# Shaping a minibinder against a Patescibacteria nuclease domain

The surface covered by the binder comprised one face of a target helix, the nearby N-terminal tail, and a patch of strands and loops bearing a tryptophan. The target was a Phage-Barnase-EndoU-ColicinE5/D-RelE like nuclease 3 domain-containing protein from the Patescibacteria group, and the binder was a helical miniprotein of 65 residues.

Target sequence: MLQLTDEQFDKLKSNSEELYKSIGEIYCPYFKEKIVFNAKGLEHLKFKSKNHARSRDDQYIRLKLLHLAPKILELSKTIQGFSERKIFELNRSNHRNEKILVDVNYYEFVAVLEEVRVRIIIKKVGTAPKYFWSIIPHWKVDKITGKRKMNYGNPEDD

Starting binder: MKEHIARVQRMAAAAKTSAQVQEAIDYALRQLEAHPDAPKSERDEMTVLIYDLYDLRAERRRAEQ

All structures and binding outcomes described here were computed, and none was measured. Each mutant was built on and compared with the template, meaning the best design up to that point. Mutations always refer to the binder, and target residues are identified as such.

## The middle of the third helix

T47F+V48I changed neighbouring residues in the binder's third helix. T47 had rested on target I61 and W139, and V48 on target D57, Y60 and I61. The double mutant was predicted to bind less avidly than the template. It could not be placed reliably on the target. Added bulk may have crowded the area around target I61, but neither mutation could be blamed individually.

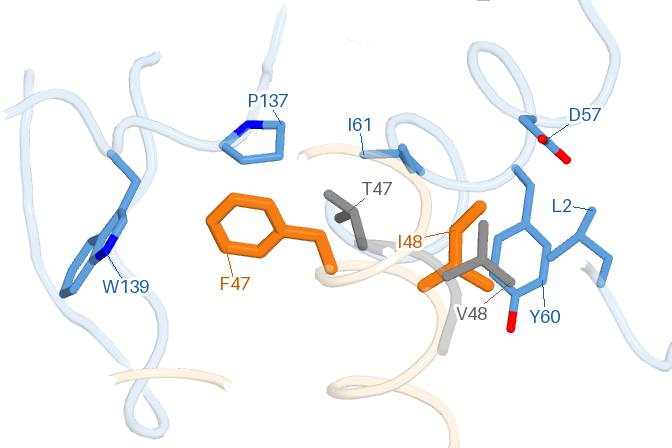
T47F+V48I near target I61 and W139, with old side chains in gray, new ones in orange and target residues in blue. Dashes in these pictures mark polar contacts in a single prediction; the text goes by what most predictions agree on, which may be fewer bonds.

Y51L replaced a tyrosine that lay against target K64, L65 and V116. Predicted binding improved greatly, and this mutant became the template. The leucine still met target K64 and L65, and it exchanged target V116 for I61 and W139. A smaller aliphatic side chain probably fitted between the target's helix and tryptophan better than a broad ring did.

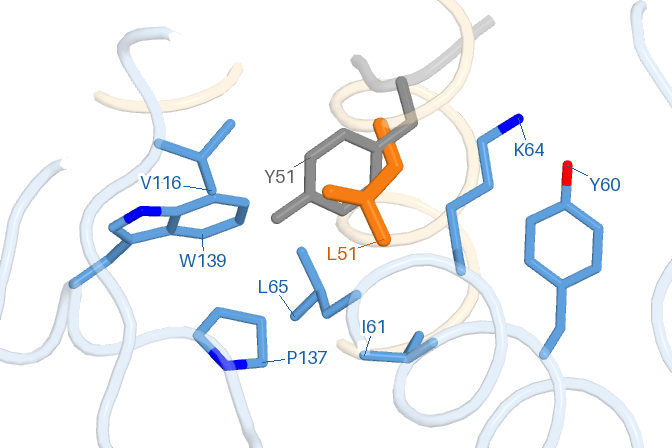
Y51L among target I61, K64, L65, V116 and W139.

Y54K put a positive charge where tyrosine had leaned on target V116. In the prediction, this binder fell far short of the template. The lysine kept that contact, formed a salt bridge with target E115 and hydrogen-bonded to the backbone of target E114. However, the binder shifted, parting T47 from target W139 and binder R61 from target E115. The new polar contacts apparently came at the expense of a better overall seating.

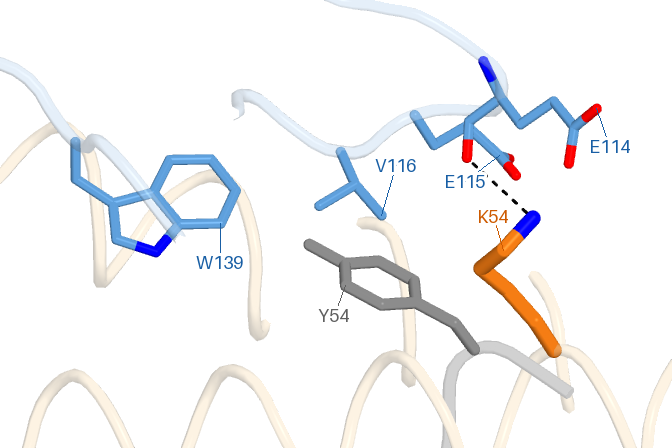
Y54K beside target E114, E115 and V116.

V48F introduced an aromatic ring where valine sat against target D57, Y60 and I61. The expected result was a large loss of binding. No dependable bound arrangement emerged, which suggested that the site had too little room for phenylalanine.

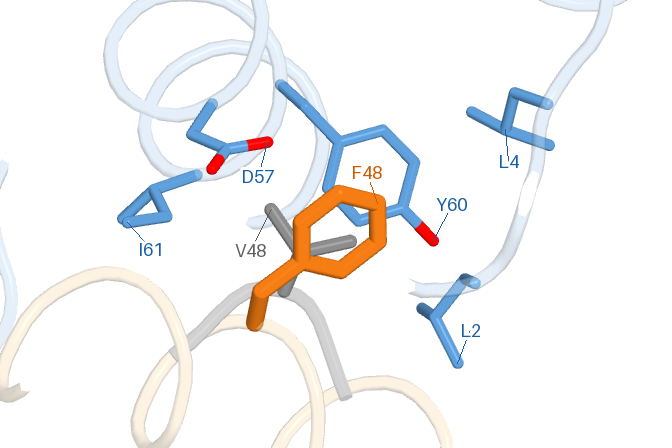
V48F facing target D57, Y60 and I61.

V48N offered the same patch of target helix a polar side chain close to valine in size. It sharply weakened predicted binding. Again the binder's placement was uncertain. Size alone seemed an insufficient explanation: burying an amide without hydrogen-bond partners is costly, so the site probably needed a residue both small and nonpolar.

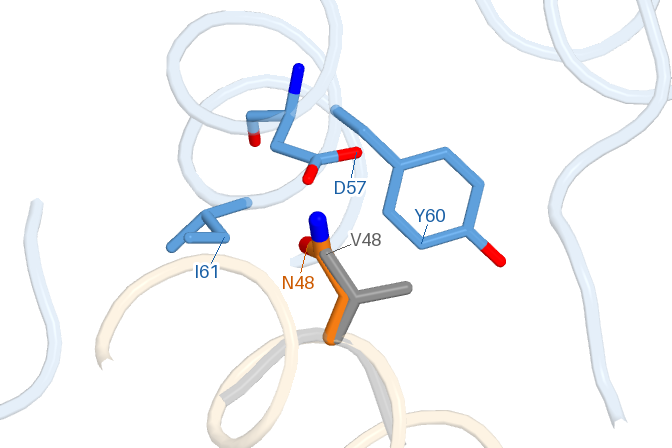
V48N laid onto the template's pose, with target D57, Y60 and I61.

Y54M exchanged the tyrosine on target V116 for a flexible, uncharged side chain. This binder was expected to bind more avidly than the template, and it took over that role. The methionine reached target W139. It may have adapted to this nonpolar patch more easily than a rigid ring, without lysine's attraction to the nearby acids.

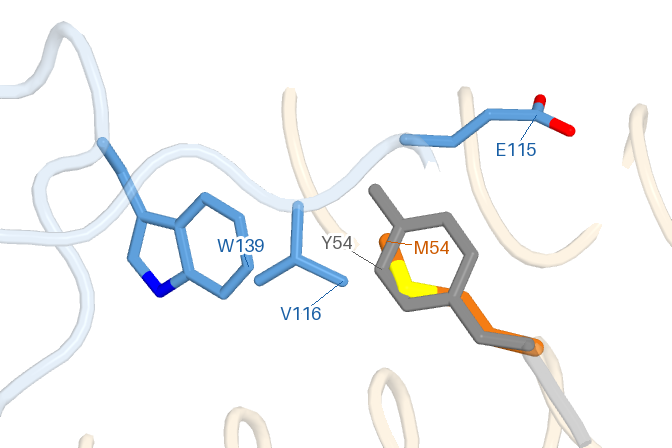
Y54M with target E115, V116 and W139.

## The nonpolar centre and its charged rim

L32I+D55Y altered a second-helix leucine that grazed target W139 and a third-helix aspartate that formed a salt bridge with target K64. Modelled binding suffered badly. I32 had no lasting contact, while Y55 lay against target K64 and hydrogen-bonded to its backbone. Binder L51 regained target L65, a contact absent from the current template, but D44 left target I61 and L49 left target L2. Losing the salt bridge was a plausible cause, although the mutations were not tested separately.

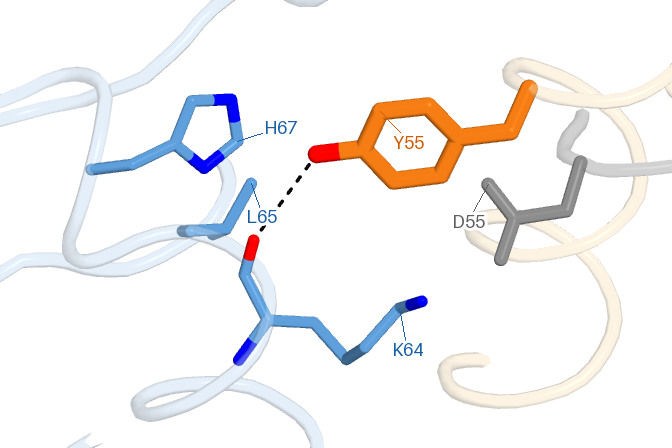
D55Y near target K64, L65 and H67.

L51W enlarged the leucine that, in this template, touched target I61 and K64. The mutant was predicted to underperform the template by a wide margin. It had no well-defined position on the target. Together with the tyrosine comparison, this suggested that position 51 was poorly suited to large aromatic rings.

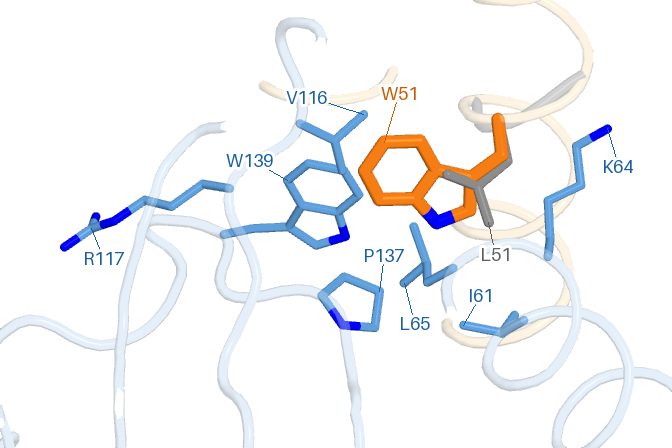
L51W laid onto the template's pose, among target I61, K64, L65 and W139.

R57I replaced a third-helix arginine that formed a salt bridge with target E115. The computed result was a loss of binding. Isoleucine made no persistent contact with the target, presumably because it had neither the reach nor the charge to engage the glutamate.

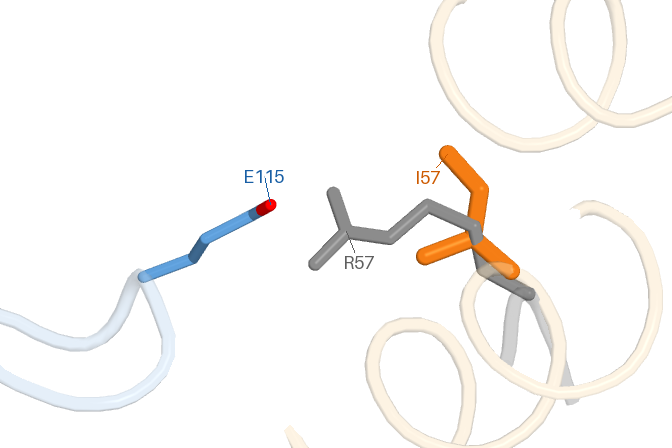
R57I opposite target E115.

K40Y+M54N changed the lysine paired with target D58, early in the third helix, and the methionine resting on target W139. The combination greatly weakened predicted binding. The binder moved, with Y40 against target R148 and K149 and hydrogen-bonded to the latter's backbone. N54 bonded to the backbone of target E114, and binder L29 slid from target W139 to E115. The shift recalled Y54K, hinting that a polar residue at 54 drew the binder out of place, though the missing salt bridge could also have mattered.

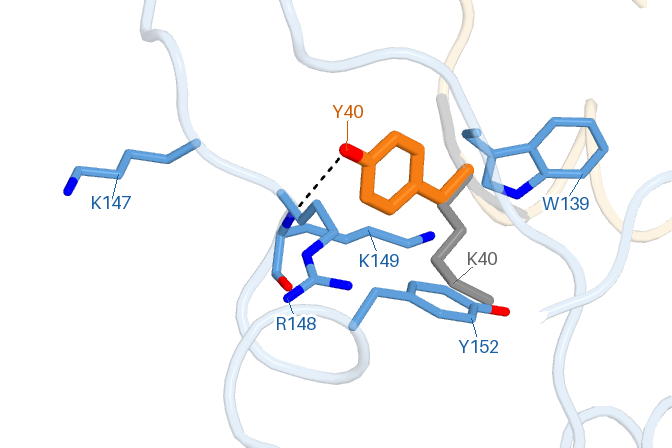
K40Y with target R148 and K149, the old binder laid onto the new pose.

L32A+M54F shortened the leucine that brushed target W139 and put a ring in place of the methionine lying on that tryptophan. This binder was expected to bind less avidly than the template. A32 made no stable contact, F54 settled on target V116 as tyrosine had, and binder D52 picked up target L2. The result was consistent with a preference for flexibility at 54, but trimming L32 may have contributed.

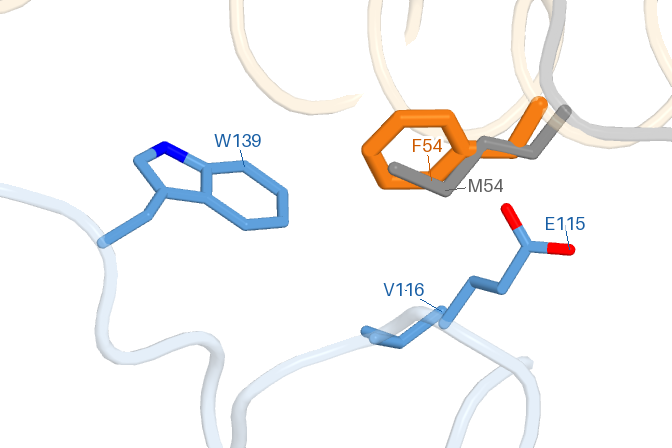
M54F beside target V116 and W139.

E33D+R57M altered a second-helix glutamate that touched target V141, along with the arginine paired with target E115. Predicted binding suffered. D33 only skimmed target W139 and K140, and M57 made slight contact with target E115. As with R57I, removing the positive charge was a likely cost, while the share due to E33D remained unknown.

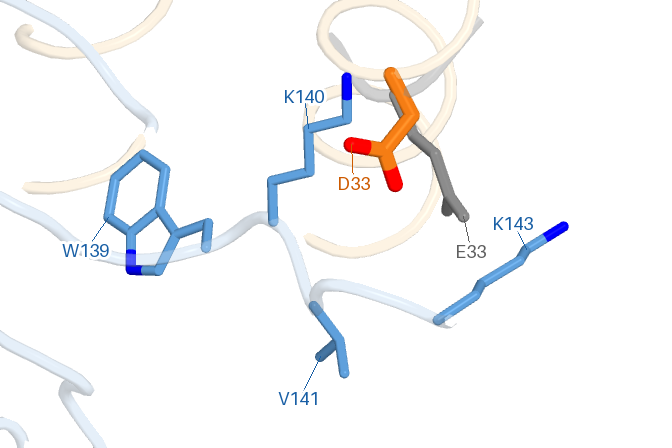
E33D near target W139, K140 and V141.

V48R+R57Y replaced the valine against target D57, Y60 and I61 and the arginine bridging to target E115. In the prediction, this mutant performed far below the template. No trustworthy complex was obtained, so contacts could not explain the result. A long, charged residue at 48 and an uncharged one at 57 both ran against the preferences suggested by earlier single mutants.

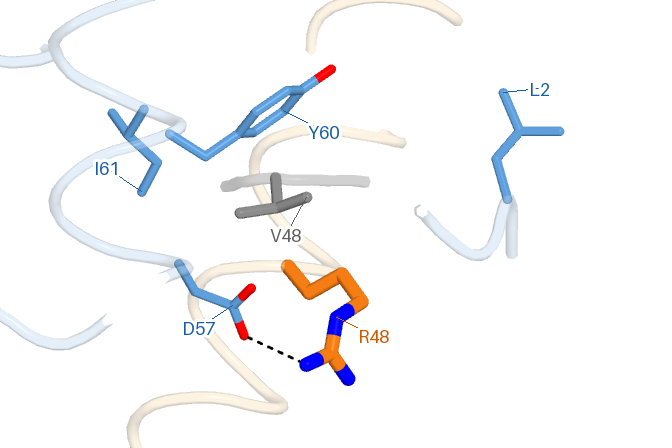
V48R facing target D57, Y60 and I61.

## The acidic end of the target helix

K40R substituted another basic residue for the lysine paired with target D58. The expected result was essentially no change in binding, and the template kept its lysine. Arginine preserved the salt bridge but also approached the like charge of target R62. Either basic side chain seemed adequate here.

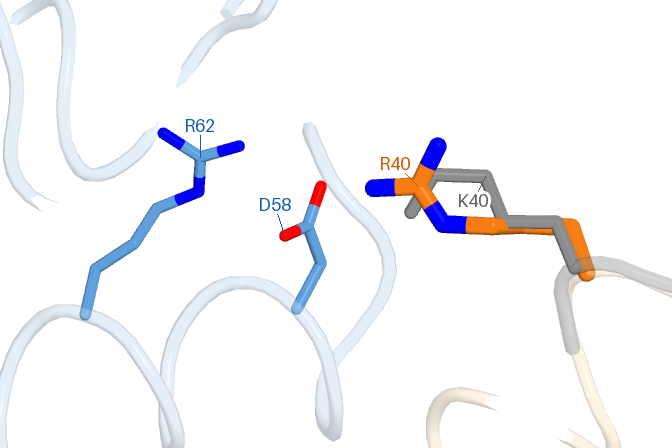
K40R with target D58 and R62.

D44Y+V48I changed an aspartate that touched target I61 close to the like charge of target D58, plus the valine one turn along, on target D57, Y60 and I61. The pair severely weakened modelled binding. Y44 spread over target D57, D58 and I61, and I48 kept valine's partners. Meanwhile, K40 lost its salt bridge to target D58 and M54 left target W139. Extra bulk at either position may have outweighed any relief of charge repulsion.

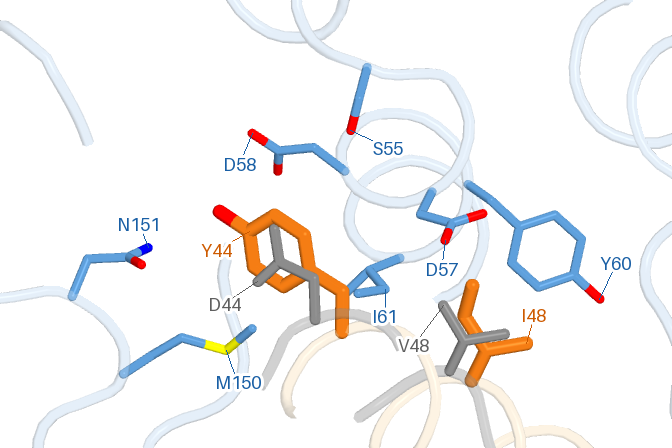
D44Y+V48I against target D57, D58, Y60 and I61.

## The target's tail and loops

E33R+D52L reversed the charge of the residue touching target V141 and replaced a third-helix aspartate hydrogen-bonded to target Y60. This binder was predicted to bind more avidly and became the template. R33 stayed on target V141 and added a hydrogen bond to the backbone of target W139, while L52 lay along target L2, Q3 and L4. Elsewhere, binder Q9 bonded to the backbone of target L2, V48 reached target L4 and L51 met target Y60. Leucine probably offered the tail a nonpolar resting place while arginine secured the loop, but the gain could be assigned only to the pair.

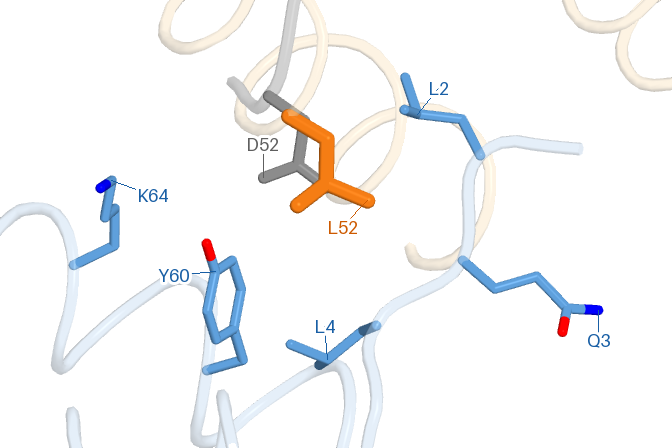
D52L beside target L2, Q3, L4 and Y60.

R57K+R61V changed third-helix arginines that each formed a salt bridge with target E115. The mutant was predicted to perform like the template and was not carried forward. K57 maintained its bridge, whereas V61 had no consistent partner. A positive charge at 57 appeared sufficient for this glutamate.

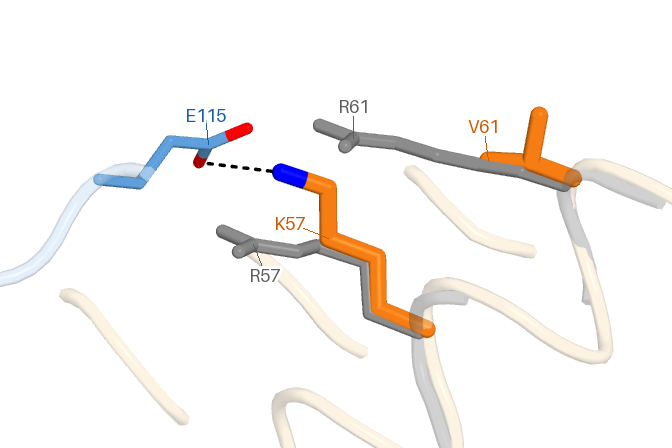
R57K+R61V opposite target E115.

T47I replaced a threonine that touched target I61 and W139 and hydrogen-bonded to the latter. It had no appreciable effect on predicted binding, so threonine stayed. Isoleucine kept both neighbours and added target P137 but gave up the hydrogen bond. R33 also lost its bond to target W139, and R61 its bridge to target E115. Broader nonpolar contact may have roughly offset these polar losses.

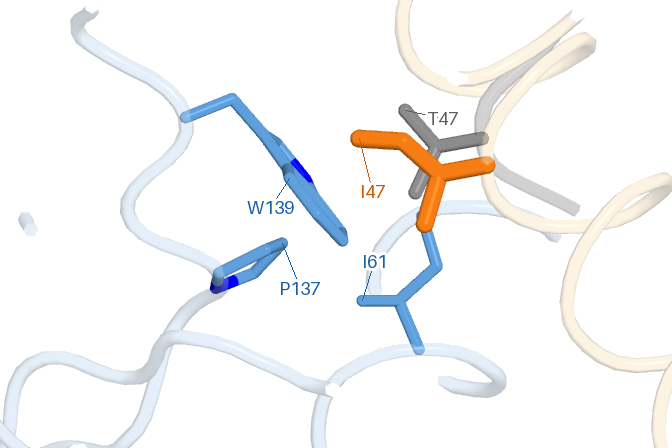
T47I among target I61, P137 and W139.

## The interface as a whole

The best design carried E33R+Y51L+D52L+Y54M and was predicted to bind far better than the starting binder, with a confidently modelled interface.

Final binder: MKEHIARVQRMAAAAKTSAQVQEAIDYALRQLRAHPDAPKSERDEMTVLILLLMDLRAERRRAEQ

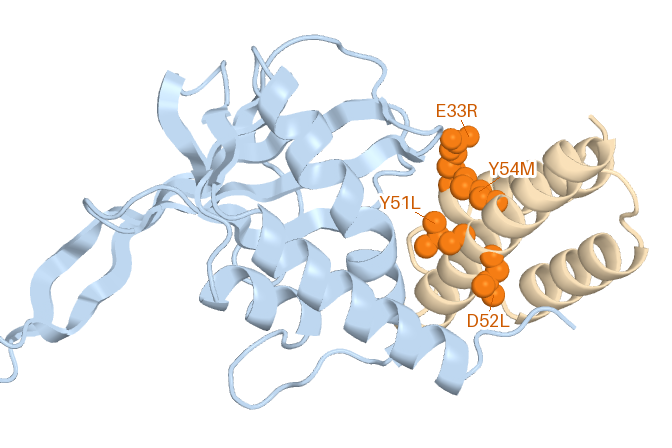
The final complex, with the target in pale blue, the binder in pale orange and side chains that differ from the start as orange spheres.

The predictions favored a compact, largely nonpolar centre against the target helix: valine at binder position 48, leucine at 51, and threonine or isoleucine at 47. Beside it, they preferred flexible methionine at 54, which touched target W139 in earlier models and target V116 in the final one. Binder L29 and L32 helped cover the tryptophan. Leucine at 52 along the target's tail and arginine at 33 on the tryptophan's loop were favored together.

At the rim, the better-ranked designs kept complementary charges: lysine or arginine at 40 for target D58, aspartate at 55 for target K64, and a basic residue at 57 for target E115. Binder R61 appeared dispensable. The predictions argued against large rings at 48 or 51, polar or charged residues at 48 or 54, and trading the salt bridges at 40, 55 or 57 for uncharged bulk, although the evidence for keeping the charges at 40 and 55 came only from double mutants.